Side-chain swaps in a minibinder against a YabP/YqfC family sporulation protein

The target was a YabP/YqfC family sporulation protein from Erysipelotrichaceae.

Target sequence: MITMKRDQLMIEQYRRIRRAQSDQVEVEMEGYVLIIEGSDLVMQAMTKDEILLQGSLRCVRVAADAQ

Starting binder sequence: SNFTPAEEEEREILLNFLLNPVLSILRKAAKKGKSSKLVKRLKGEAKKLIKKLRKSGLDAPEIHKKFLKFKKKAEAELAQ

Predicted structure:
């Protein structure tokens, strides 16, 4: 599940982080990949299956889990 | 190692993702005229903590938790 609020993005039930840079974060989900684009992205909070990103969000895309 | 290859890759991605924003904060503090001794010390402490966390056997959430505690301390010292 994805929840967005101002400059925050909560991602629940993620499987693993595939990439994390200040302008792009890629998160593997069950059967798909989330691609978060923006600027000044940081990990505000993290649990085993939850990520809270903070930063200037430009877009969030869903991509196929085809590698 | 206690981690799968995918988990090791995630830990390395997280370590860099945590460190780079702190280095940016410290570079900005130096430009604002904060003490070069303070900035150099905090930079060294950040790099040492990342090195310690890499060897620690902690999973990604525990690494994040410990580094976040350091980041908050560093921000507070830079704010005085």
């Amino acid at each position: 599940m994805i929840t967005m609020k101002r400059d925050q993005l909560m991602i629940e039930q993620y499987r693993r982080i595939r990439r994390a840079q200040s302008d792009q974060v890629e998160v593997e989900m069950e059967g798909y990949v989330l691609i978060i684009e923006g600027s000044d992205l940081v990990m505000q909070a993290m649990t085993k299956d939850e990520i809270l990103l903070q930063g200037s969000l430009r877009c969030v895309r869903v991509a196929a889990d085809a590698q | 190692s206690n981690f799968t290859p995918a988990e090791e890759e995630e830990r390395e991605i997280l370590l860099n993702f945590l460190l780079n924003p702190v280095l940016s904060i410290l570079r900005k503090a130096a430009k604002k005229g904060k003490s070069s001794k303070l900035v150099k010390r905090l930079k060294g402490e950040a790099k040492k903590l990342i090195k310690k966390l890499r060897k620690s056997g902690l999973d990604a959430p525990e690494i994040h938790k410990k580094f976040l505690k350091f980041k908050k301390k560093a921000e507070a010292e830079l704010a005085q």

All structures and binding outcomes here were computed, and none was checked by experiment.

All told, the P21D+I63M variant was predicted to bind more strongly than the starting design. In the binder's first helix, D21 lay against target V42 just as the proline had, while position 63, in the third helix, made no steady contact as either residue. Nearby, binder L14 picked up target M43, binder H64 stopped packing against it, and binder F17 lost target V25 and L53. Removing a proline may have relaxed the helix, but neither swap was tested alone. The pair became the incumbent.

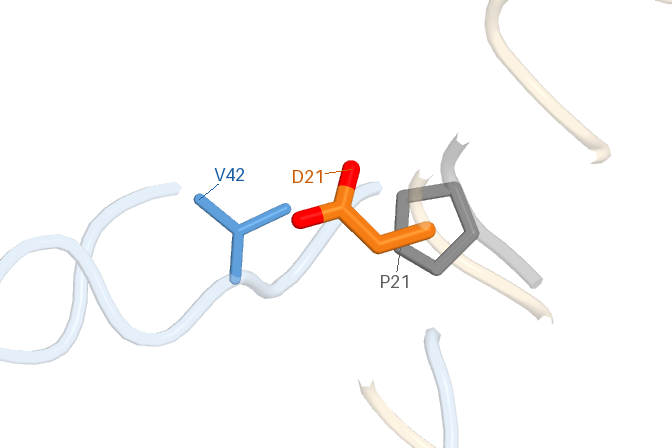
P21D beside target V42, with the old side chain in gray, the new one in orange and target residues in blue. Dashes in these pictures mark polar contacts in a single prediction; a bond that most other predictions lack is treated as absent in the text.

Set against that incumbent, F17W ranked lower for predicted binding. The binder's phenylalanine had occupied a largely hydrophobic patch formed by target A20, Q21, L41, V42 and M43. Tryptophan gave up Q21, reached V25 and L53, and hydrogen-bonded to the L41 backbone. Meanwhile, binder E10 lost its packing on target I17, and binder L14 on target M43. The bigger ring may have gained its reach by unseating the rest of the helix, and F17 stayed.

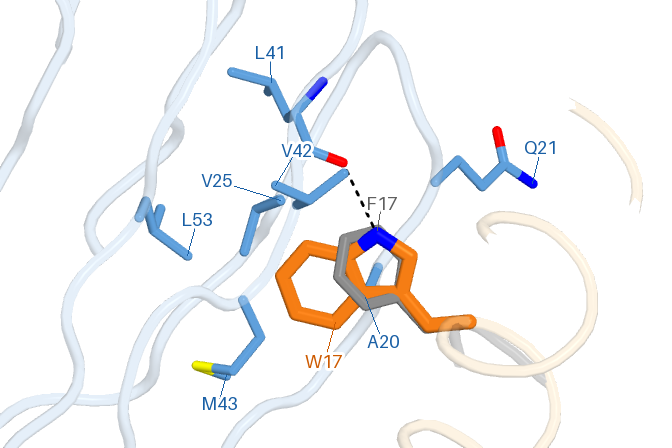
F17W among target A20, Q21, V25, L41, V42, M43 and L53.

E10L+P61M showed far poorer predicted binding, and no reliable complex emerged. In the incumbent, binder E10 lay against target R16 and I17 and hydrogen-bonded to the I17 backbone, while binder P61 rested on target T47 in a loop. Leucine's side chain cannot make that bond, which is a plausible cause, although losing the proline could also have mattered.

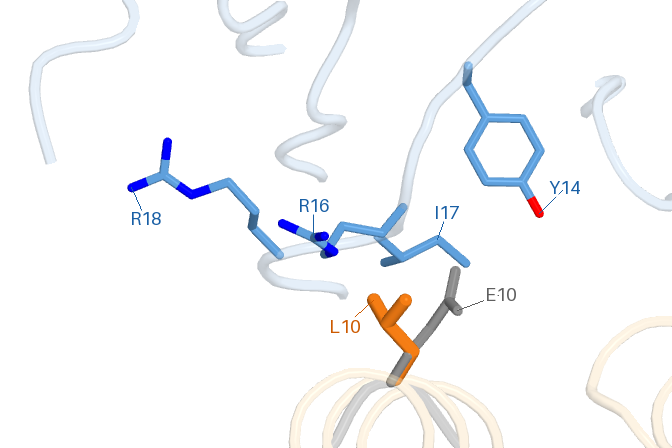
E10L laid onto the incumbent's pose, near target Y14, R16, I17 and R18.

E10A+F17H sharply reduced the expected affinity and also left the binder without a credible placement. Alanine removed the carboxylate that had met the backbone of target I17, and histidine put a smaller, more polar ring where phenylalanine had covered target L41, V42 and M43. Either loss could have been enough.

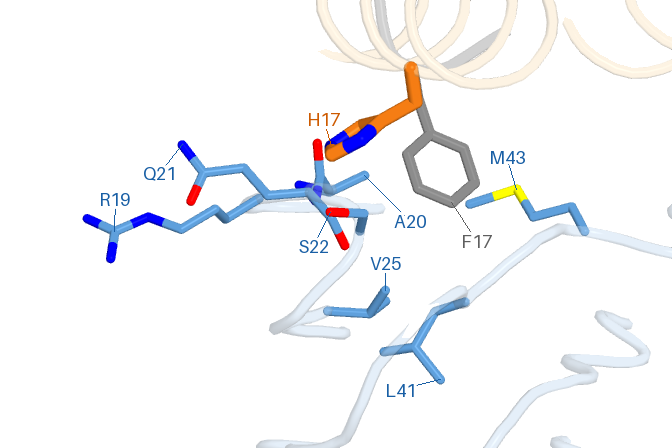
F17H superposed on the incumbent's pose, with target A20, Q21, V25, L41 and M43 around it.

L14V looked like a wash in the predictions. The binder's leucine had touched target M43 and M46, and the shorter valine kept only M46. Binder H64 regained its packing on target M43, and binder A6 settled against target R16. The leucine's extra length seemed dispensable, perhaps because a neighbor could cover the same methionine, but without a gain the swap was not adopted.

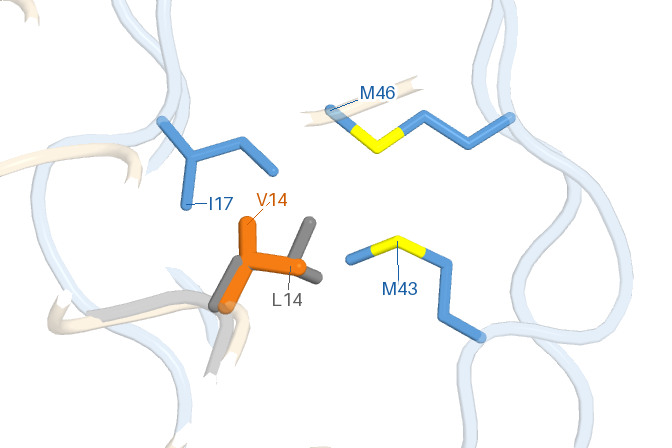
L14V near target I17, M43 and M46.

The modelled verdict on E10F+L68Y was strongly destabilizing for binding, with no trustworthy pose. Binder L68 had only grazed target Q44, whereas binder E10 had supplied a hydrogen bond to the target backbone that phenylalanine could not replace. Suspicion therefore fell on position 10, though the tyrosine's effect could not be separated out.

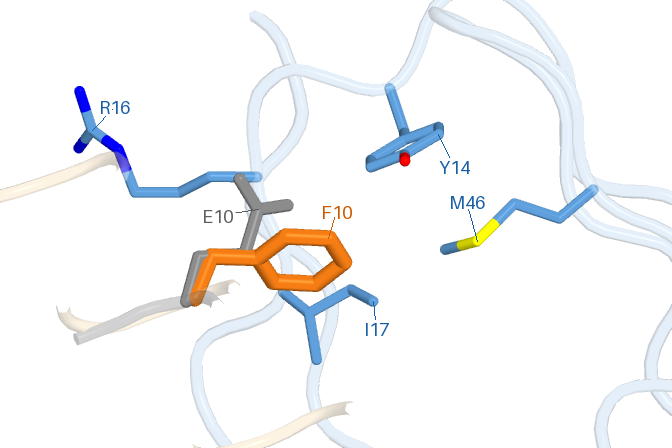
E10F overlaid on the incumbent's pose, beside target Y14, R16, I17 and M46.

Overall, F17D+D21S was predicted to bind much more weakly. Of the patch that the binder's phenylalanine had covered, aspartate reached only target A20, and S21 made no lasting contact where D21 had touched target V42. Binder A6 gained target R16, to little avail. A short, charged side chain is a poor substitute for a ring on a greasy surface, and uncovering that surface probably accounted for much of the loss.

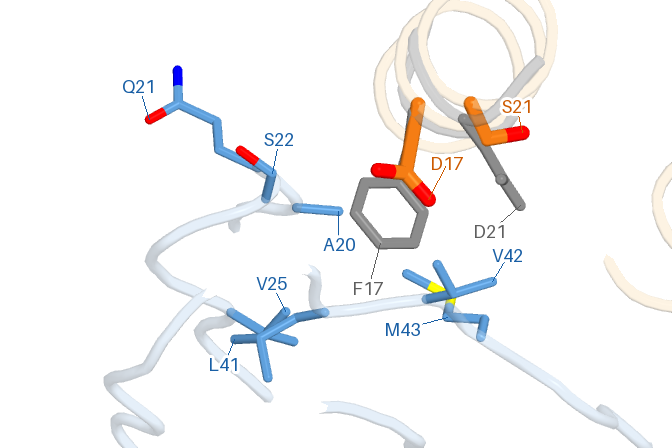
F17D+D21S facing target A20, Q21, V25, L41, V42 and M43.

A60I+P61Q ranked about level with the incumbent for predicted binding. In the binder's third helix, isoleucine sat on target M46 as alanine had. Glutamine did more than the proline, packing against target T47 and K48 and hydrogen-bonding to both their backbones and to target Y14. Binder L14, however, lost target M43. The new bonds brought no net benefit, possibly because they merely replaced bonds to water, and the incumbent stood.

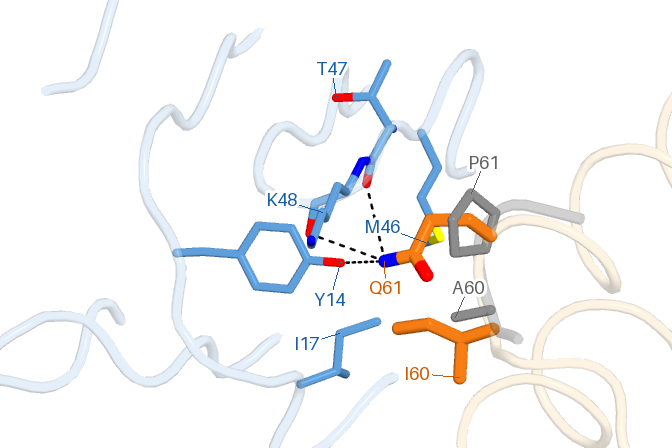
A60I+P61Q alongside target Y14, I17, M46, T47 and K48.

D21W+L68F showed poorer computed binding. The tryptophan kept target V42 and extended to M43, which binder L14 ceased to touch, while F68 only brushed target Q44, as the leucine had. The added aromatic bulk may have displaced existing packing instead of filling empty space, although the contacts did not identify which swap was responsible.

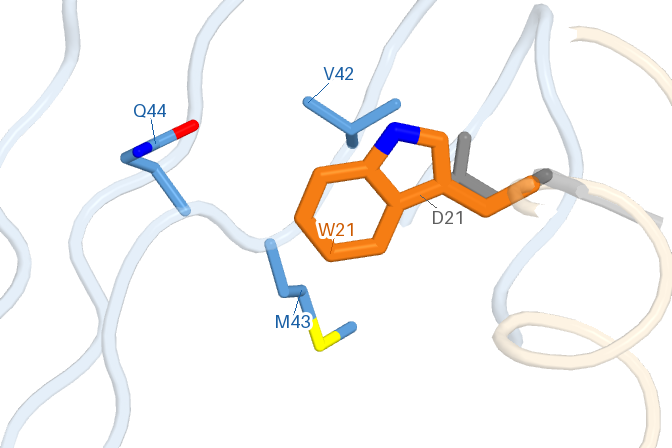
D21W next to target V42, M43 and Q44.

A60E+K71Q cut the predicted affinity severely. Glutamate still lay against target M46, and glutamine lost only the faint contact that binder K71 had made with target V42. Such small changes did not explain so large a drop. The pair did make the binder more negative and put a charge beside a methionine, but any role for that is conjecture.

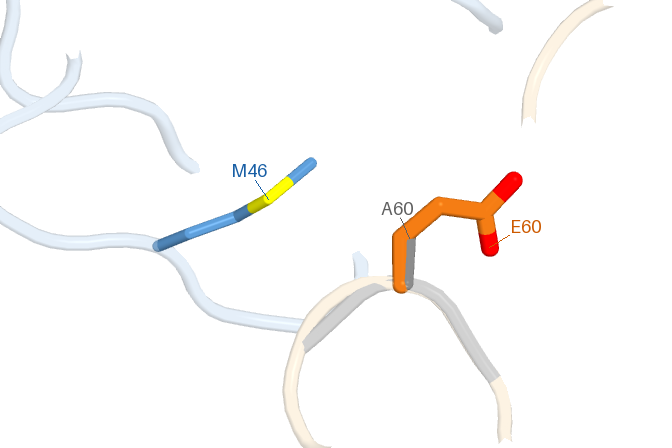
A60E against target M46.

A6Q+P61I looked like a major downgrade in the models. Both new side chains made more contact, with Q6 packing on target R16, which alanine had hardly reached, and I61 spreading from target T47 to M46 and K48. Binder H64 also regained target M43. Against that, binder E10, L14 and A60 lost their packing on target I17, M43 and M46, respectively. Gains at the rim may have come at the cost of a better fit further in.

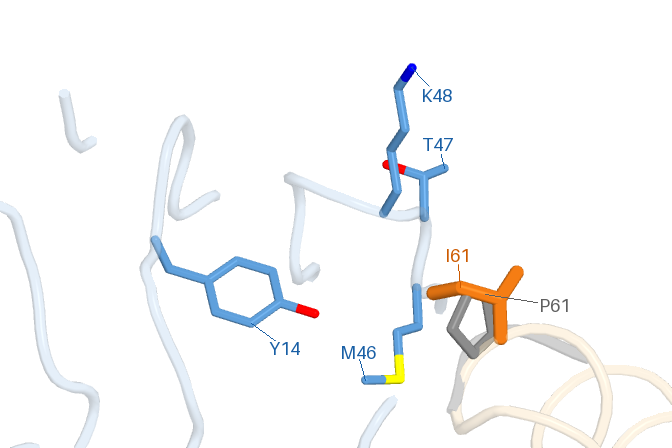
P61I among target Y14, M46, T47 and K48.

The computed verdict on A60N was stabilizing for binding. Alanine had packed against target M46, whereas asparagine only skimmed it, so the contacts offered no explanation. Asparagine often suits the start of a helix, and the benefit may have lain in the binder's own shape. As a lone swap it could at least take the credit, and it joined P21D+I63M in the incumbent.

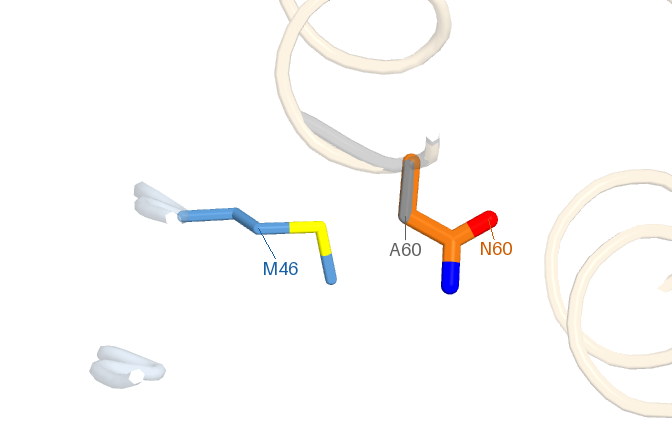
A60N beside target M46.

On that background, L14V+H64L was predicted to bind more strongly still. Binder H64 had hydrogen-bonded to the backbone of target M43 and packed on A45 and M46. Leucine gave up the bond but packed against all three, while V14 withdrew from both methionines and just brushed target I17. Binder N60 and P61 now packed on target M46, and binder K28 formed a salt bridge with target D40.

Because L14V alone had been neutral earlier, H64L was the likelier source of the gain, with an aliphatic side chain suiting this methionine-rich surface. It was never tried alone, however, and valine may have made room for it. Both swaps were carried forward.

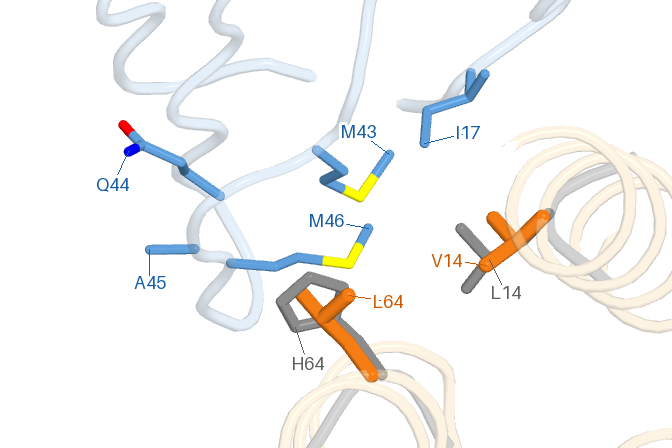
L14V+H64L around target I17, M43, Q44, A45 and M46.

Compared with this new incumbent, F17Y+P61S ranked far lower for predicted binding. Tyrosine hydrogen-bonded to the backbones of target L41 and M43 but no longer packed on L41. Serine retained the proline's contacts with target M46 and T47, yet binder D21 lost target V42 and binder N60 lost target M46. Accommodating the hydroxyl may have shifted the binder, though the serine could share the blame.

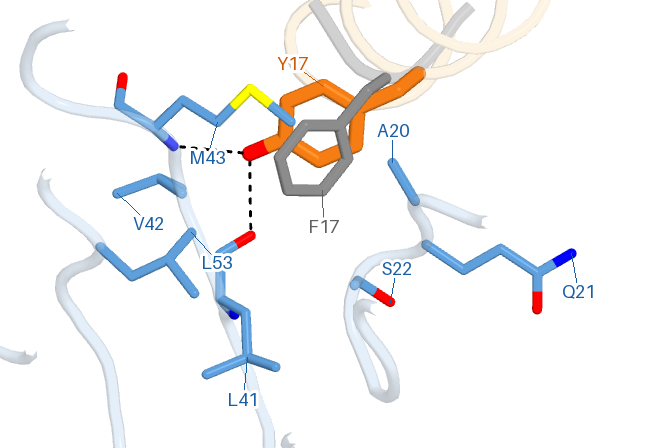
F17Y among target A20, Q21, L41, V42, M43 and L53.

V14S+F17M showed far poorer predicted binding and yielded no dependable pose. Binder V14 had scarcely met target I17, so the more obvious loss was the ring spanning target A20, Q21 and L41 through M43. Methionine is hydrophobic but lacks that rigid, flat face. Serine may also have weakened the binder's own packing, so the cause remained uncertain.

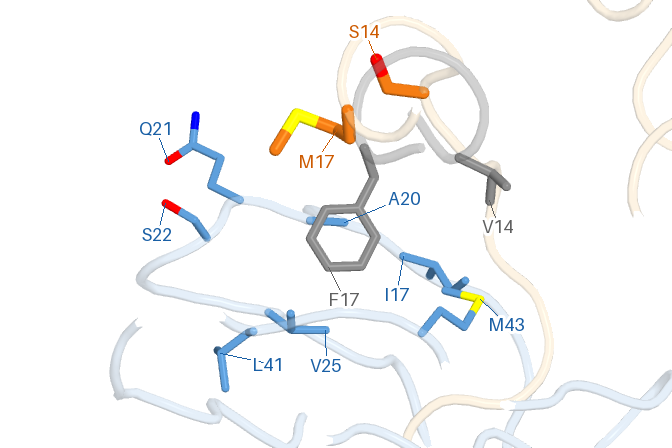
V14S+F17M laid onto the incumbent's pose, near target I17, A20, Q21, V25, L41 and M43.

A6K+D21Q lowered the expected affinity. Glutamine kept the aspartate's contact with target V42, but lysine brought a positive charge close to target R16, which alanine had only grazed. Repulsion was the simplest reading, although the loss of the aspartate might have contributed, and the pair was not kept.

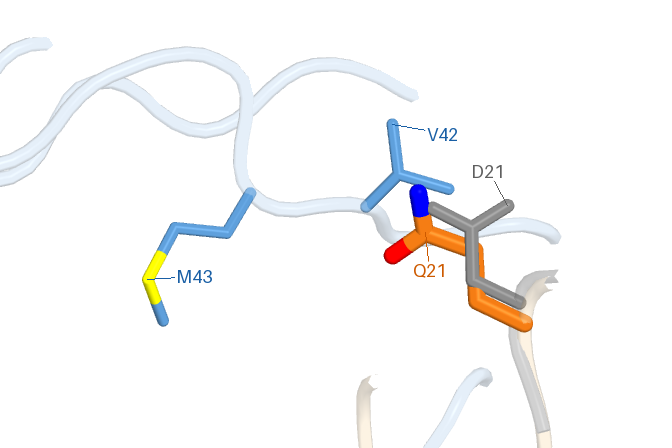
D21Q next to target V42 and M43.

The best design overall was thus L14V+P21D+A60N+I63M+H64L. It ranked far above the starting design for predicted binding, and its interface was modelled with confidence.

Final binder sequence: SNFTPAEEEEREIVLNFLLNDVLSILRKAAKKGKSSKLVKRLKGEAKKLIKKLRKSGLDNPEMLKKFLKFKKKAEAELAQ

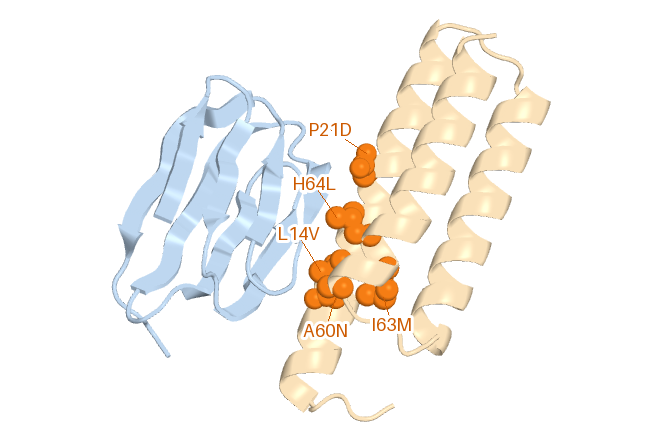
The final complex, with the target in pale blue, the binder in pale orange and side chains that differ from the start as orange spheres.

For this target, the predictions favor a binder whose first and third helices cover a largely hydrophobic strand surface, with polar contacts alongside. On the first helix, they favor phenylalanine at 17, over target A20, Q21 and L41 through M43. Tryptophan was worse on its own, and every pair that replaced the ring was far worse. They also favor glutamate at 10, bonded to the backbone of target I17, since no variant lacking it found a reliable pose, though each carried a second swap. Binder I13, on target R18 through A20, and binder K28, paired with target D40, belonged to the interface but were never varied. Aspartate was retained at binder position 21, beside target V42, and valine sufficed at binder position 14.

On the third helix, the predictions favor leucine at 64, in company with V14, against target M43, A45 and M46. They also favor asparagine at 60, beside target M46, and nothing tried improved on proline at 61, by target T47. They argue against a positive charge near target R16, a polar or oversized side chain at binder position 17, and extra bulk or hydrogen bonds that come at the expense of existing packing.